User: A histidine on one strand of my target, the host attachment protein from Erythrobacteraceae, meets three side chains of an antibody Fv. What surrounds it?

Target: MKIATGTLVMAMDGSKAHLFKNAGDTQKPLLEPISSHQAANPRSSEQGTDRPGRSFSSGSPRRSAMGETDLHDLAETDFVREASQLLDKTQQEHDRGVILLASPTVLGEFRKCCPERLRPSILAEIGKDVVNHAPDKIVSIIDAVDG

Starting Fv: VH: EVQLVQSGAEVKKPGASVKVSCKASGYTSDFYITYWVRQAPGQGLEWIGEIWTLFGRKNFNEKFKSRATLTVDTSTSTAYLELSSLRSEDTAVYYCARNIAHSYWGQGTLVTVSS VL: DIQMTQSPSSLSASVGDRVTITCKASQNINYNLAWFQQKPGKAPKGLIYSAGYLQSGVPSRFSGSGSGTDFTLTISSLQPEDFATYYCQQSDFIPRTFGQGTKVEIK

This is the structural model for those sequences.
Amino acid sequence: MKIATGTLVMAMDGSKAHLFKNAGDTQKPLLEPISSHQAANPRSSEQGTDRPGRSFSSGSPRRSAMGETDLHDLAETDFVREASQLLDKTQQEHDRGVILLASPTVLGEFRKCCPERLRPSILAEIGKDVVNHAPDKIVSIIDAVDG
Amino acid sequence: EVQLVQSGAEVKKPGASVKVSCKASGYTSDFYITYWVRQAPGQGLEWIGEIWTLFGRKNFNEKFKSRATLTVDTSTSTAYLELSSLRSEDTAVYYCARNIAHSYWGQGTLVTVSS
Amino acid sequence: DIQMTQSPSSLSASVGDRVTITCKASQNINYNLAWFQQKPGKAPKGLIYSAGYLQSGVPSRFSGSGSGTDFTLTISSLQPEDFATYYCQQSDFIPRTFGQGTKVEIK
């Protein structure tokens, strides 16, 4: 898949998001960083509200209180929601298409919270976690996708 | 081009607080993280913390977390660092900086803490 | 906290020399390393993002390389305006941490 000039590219997981713009062309893409976002402590970032899964089925051998895994999942969901809102604002300002790269699980969370205005601008969702890859490797992964 | 303009130098006594401002001028719509760094005289750079300018999410160096407050006013494109319970060791130039995409730095604010 | 160690702490060089500065992280930081230049009495200036990306307006004589724990800043032909202190910074972990700096002086 080729990346048009000015296309926004977001690589993310549950705690990091890197936002780029293609400052090059389709033949020689250059992912120029716009911003990088990171959650410091997933447990503390989500503690101000209701916990998901607090109601359990009776008779289930579940923990009686929310564990570290449940708090971690809440923090990741909150981070993905914030990243989607950031992407929406950036897309409004740039008025360009968007390519997303994340694991299928993170893409699933993104779809649940994606602002309605942003949806038509999403050109592709690539189910690969590339958040720790160099920008030129991200370009190679996008280029390898049939499109 | 974006410029970050910080508030002027401050002289404070131990135990006081200081509030340093950092205003963006020019094109500012792409700024999403403001981070704060200090440099004691003759020393290297030390990261204090950061704030997402749009959402108010904060990350701190634990060394400062109990004394540092980070805020933003998106209507004026201004970020603030407030550091309380000042000590002589807090004497430093305080810098704001923004976004990896364009690594913009303020001119620095000298804070002097002395009796 | 991730410790960032720069080498050398200082060096003397002449205009036109090739200069190499290294930065070593105490843990794998992937590509999340930046390089900054600072002149006396001035704020730092960003040079390199994501280990090898030039900031806008930075001359092509600057280059960065590396990943994981070992990173290098190279100035291919030193110019008079390049005499400064250089810092690396990791941004993969909180707190973000800087190297101690490398001062590049005129020979």

Model: That is H37, contacted by heavy Y32, I33 and W52. The heavy chain also covers the target helix bearing E82 and K89, while the light chain reaches target K16, P33 and P135. All structures and binding changes here are computed predictions, not measurements. Numbering is sequential along each chain; residues without a heavy or light label are the target's.

User: What does heavy F31L + light Y31W do?

Model: Heavy F31 in CDR-H1 has no lasting contact, and light Y31 in CDR-L1 rests on A134. The pair is predicted to stabilize the complex and becomes the current lead. The pose shifts, with light W31 covering H18, F20, A134 and P135. Its larger ring plausibly fills this patch better, though this candidate cannot separate the swaps.

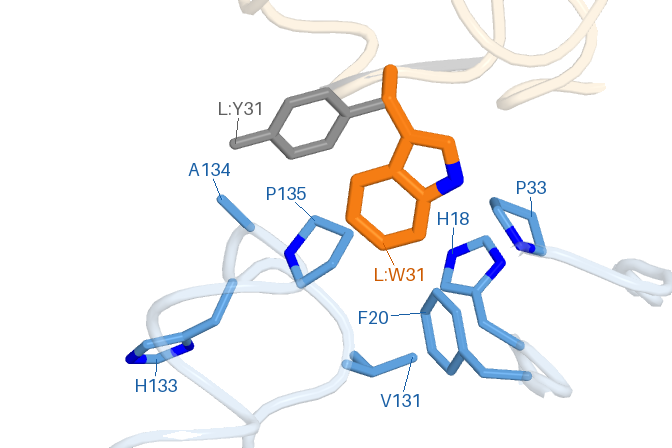
Light Y31W near H18, F20 and P135, with the old side chain gray, the new orange and target residues blue. These views use one predicted model apiece and draw its polar contacts as dashes; only those that persist from model to model count as bonds in the text.

User: How about heavy N59H + light R96K?

Model: Heavy N59 in CDR-H2 hydrogen-bonds to Q38's backbone, and light R96 in CDR-L3 also bonds to Q38. This candidate is less likely to bind, by the model, and is dropped. Heavy H59 lies against A40 and light K96 only grazes Q38, so the lost bonds probably matter.

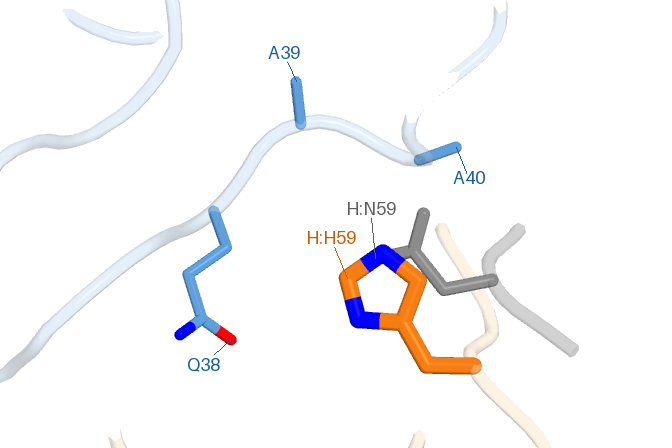
Heavy N59H beside Q38, A39 and A40.

User: And light N32Y + light Y53M?

Model: Light N32 in CDR-L1 skims H18, S36 and Q38. Light Y53 in CDR-L2 lies on E32 and P33 and bonds to L31's backbone. The combination is computed to be strongly unfavorable. Light Y32 gains hydrogen bonds to H18, V131 and N132, but the pose shifts and light M53 merely brushes L30. Added bulk or the lost ring could be responsible.

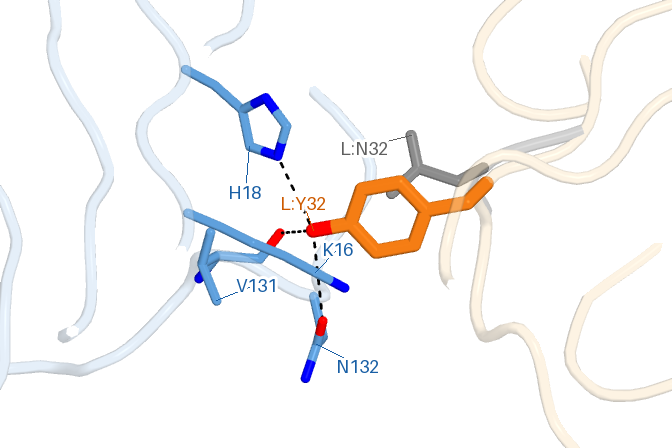
Light N32Y among H18, V131 and N132.

User: What about heavy R57F?

Model: Heavy R57 in CDR-H2 contacts A39 and forms a salt bridge with E82. The swap is predicted to destabilize the complex greatly. No reliable pose emerges, but a neutral ring presumably cannot replace that charge pairing.

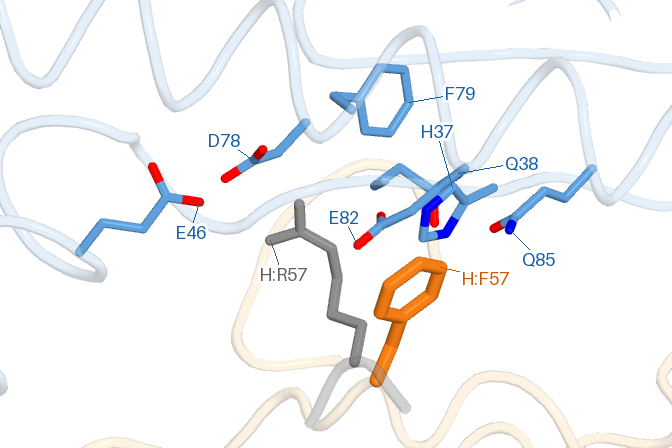
Heavy R57F near H37, F79 and E82.

User: What happens with heavy S29E + light N30G?

Model: Heavy S29 in CDR-H1 scarcely reaches K89 and E93; light N30 in CDR-L1 hydrogen-bonds to N132. Predicted binding is about unchanged, so the current lead stays. Both replacements make only glancing contact, suggesting the N132 bond is dispensable.

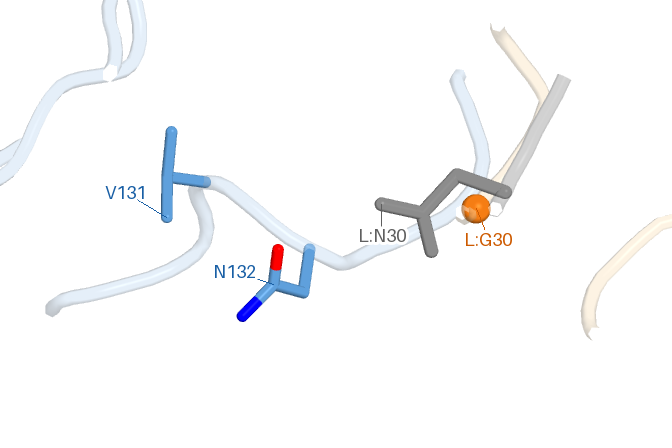
Light N30G beside V131 and N132.

User: And heavy S29G + heavy R57L?

Model: These replace the same marginal serine and the arginine paired with E82. By the model, this candidate is far less likely to bind, and its placement is uncertain. Losing the salt bridge again seems the likeliest cause.

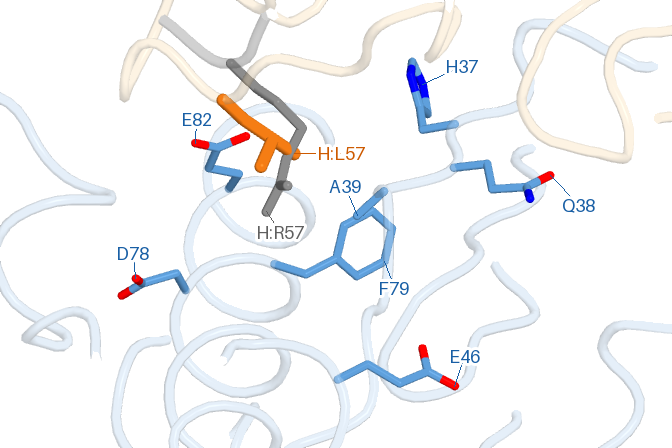
Heavy R57L near H37, A39 and E82.

User: What does light W31Y do?

Model: It restores tyrosine where tryptophan covers H18, F20, A134 and P135. The reversal is computed to be unfavorable. The pose shifts, and light Y31 keeps only A134. This isolates the tryptophan's benefit, which probably comes from its broader surface.

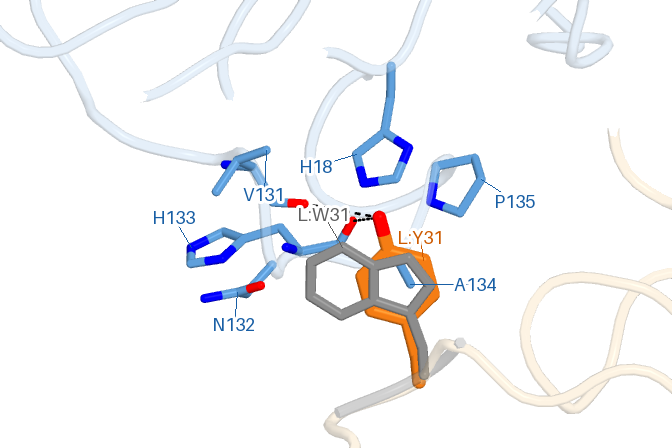
Light W31Y near H18, A134 and P135.

User: How does light D92R + light F93E fare?

Model: In CDR-L3, light D92 makes a salt bridge and a backbone hydrogen bond with K16, which light F93 hardly meets. The pair is predicted to destabilize the complex severely. There is no dependable pose to inspect, but arginine facing K16 could turn attraction into repulsion.

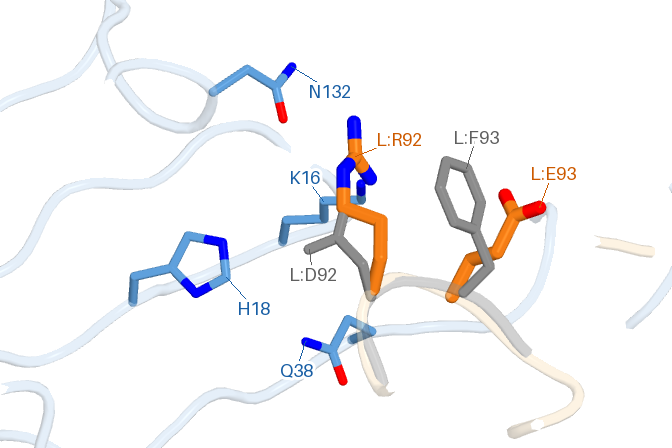
Light D92R + light F93E near K16 and Q38.

User: And heavy F55H + light N30E?

Model: Heavy F55 in CDR-H2 lies against H37 and E82, while light N30 bonds to N132. Binding is much less likely, by the model. With no trustworthy pose, contacts cannot explain the result or assign it to either swap.

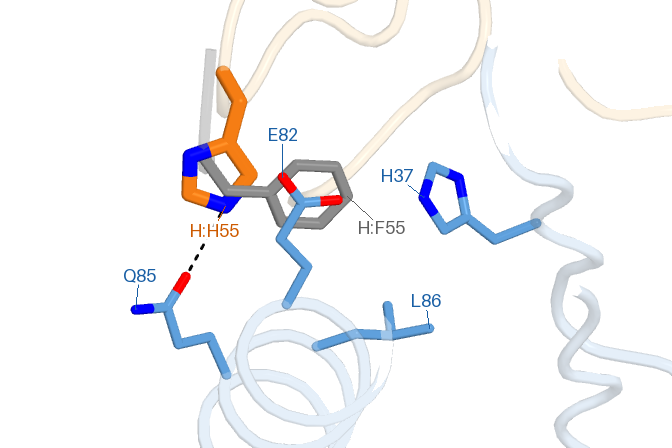
Heavy F55H near H37, E82 and L86.

User: What about heavy F55V + heavy A101K?

Model: This changes that same ring against H37 and E82, plus a CDR-H3 alanine with no regular partner. The candidate is computed to be favorable and becomes the current lead. Heavy V55 sits against E82 and Q85, heavy K101 grazes I34, and heavy L31 now reaches L86 and K89. A compact side chain may let the loops settle on the helix, although the lysine could also contribute.

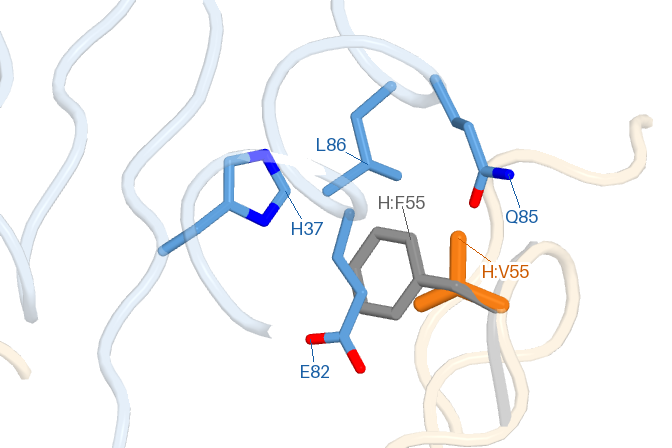
Heavy F55V beside E82, Q85 and L86.

User: And heavy W52F?

Model: Heavy W52 in CDR-H2 touches H37, Q38, F79 and L86. The swap is predicted to stabilize the complex and is carried forward. Heavy F52 keeps only H37, while heavy R57 gains contact with H37 and the backbone of light D92 bonds to Q38. Perhaps the smaller ring lets other residues seat better.

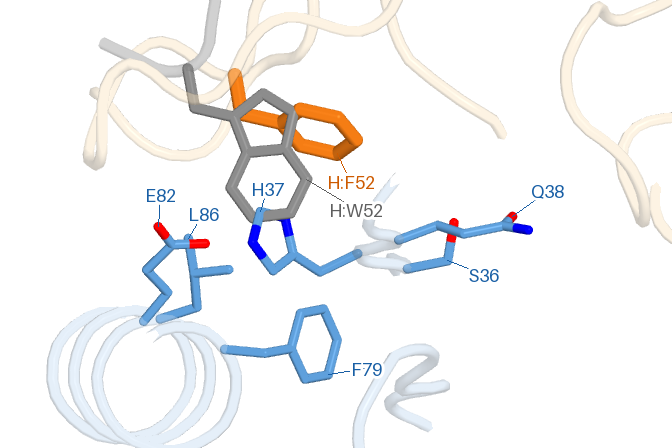
Heavy W52F near H37, F79 and L86.

User: What does light Y53F change?

Model: Light Y53 bonds to L31's backbone and rests on E32 and P33. Removing its hydroxyl is computed to be roughly neutral, so tyrosine stays. Phenylalanine loses the bond but preserves the packing, suggesting the ring matters more.

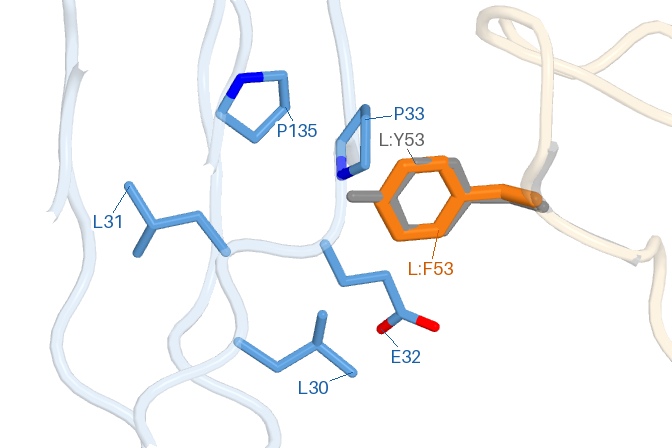
Light Y53F beside L31, E32 and P33.

User: How about light N30D + light W31Y?

Model: Light N30 bonds to N132; light W31 now covers H18, F20, P33, A134 and P135 and bonds to H133's backbone. This candidate is computed to be highly unfavorable. Light D30 touches N132 without the bond, and light Y31 holds the N132 to P135 stretch but loses H18, F20 and P33. Reduced coverage probably hurts again, and the new charge may add to it.

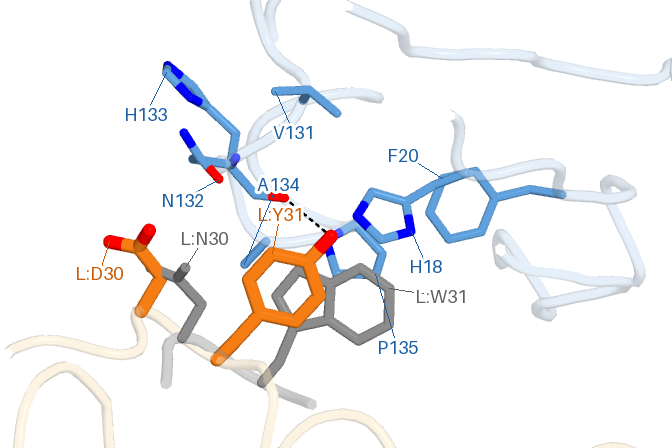
Light N30D + light W31Y near H18, F20 and N132.

User: And heavy I33T + light Y53F?

Model: Heavy I33 in CDR-H1 just brushes S36, and light Y53 still meets L31, E32 and P33. The model finds binding about as likely, leaving the current lead in place. Heavy T33 has no persistent contact and light F53 retains its packing, so apparently nothing essential is lost.

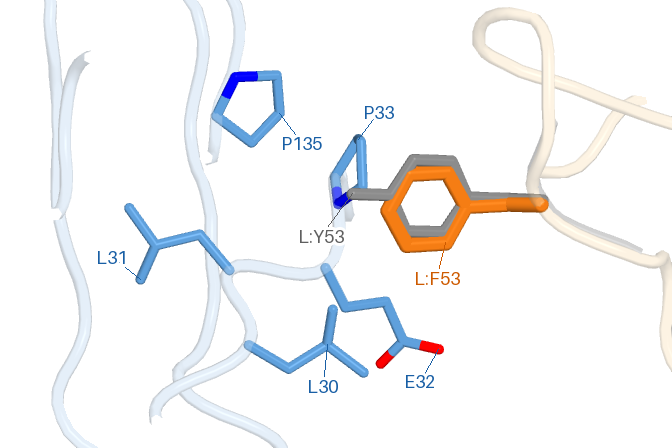
Light Y53F with L31, E32 and P33.

User: What about heavy S29G + heavy I100V?

Model: Heavy S29 now hydrogen-bonds to E93, and heavy I100 in CDR-H3 skims S36. Predicted stability hardly moves, and neither swap is kept. Neither new residue holds a contact, but heavy Y32 picks up a bond to E93, possibly compensating.

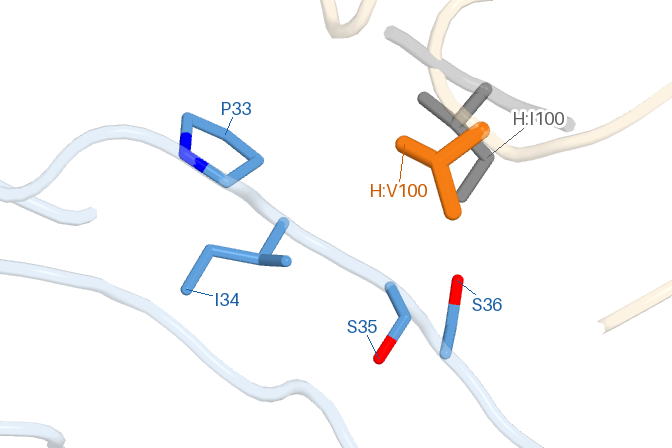
Heavy I100V near I34, S35 and S36.

User: Which design comes out best?

Model: It carries heavy F31L + heavy W52F + heavy F55V + heavy A101K + light Y31W. By the model, it is far more likely to bind than the start, with a confidently predicted interface.

Final Fv: VH: EVQLVQSGAEVKKPGASVKVSCKASGYTSDLYITYWVRQAPGQGLEWIGEIFTLVGRKNFNEKFKSRATLTVDTSTSTAYLELSSLRSEDTAVYYCARNIKHSYWGQGTLVTVSS VL: DIQMTQSPSSLSASVGDRVTITCKASQNINWNLAWFQQKPGKAPKGLIYSAGYLQSGVPSRFSGSGSGTDFTLTISSLQPEDFATYYCQQSDFIPRTFGQGTKVEIK

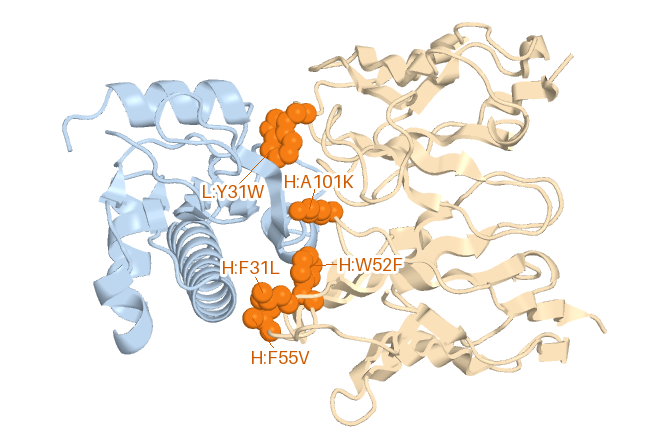
The final complex, with the target pale blue, the binder pale orange and changed side chains as orange spheres.

User: So what does this target want from a binder?

Model: The predictions favor a broad aromatic, light W31, over H18, F20 and P135, plus complementary charges: heavy R57 for E82 and, on evidence from a paired swap, light D92 for K16. Around H37 and the helix, they favor moderately sized hydrophobic side chains, namely heavy F52 and, less certainly, heavy V55 and heavy L31. They also support keeping hydrogen-bond donors for Q38, heavy N59 and light R96, and a ring at light 53, with or without its hydroxyl.

They argue against shrinking light W31 or making heavy R57 hydrophobic. Reversing the charge of light D92, adding bulk at light 32 and placing acids at light 30 also look risky, though each appears only alongside another swap.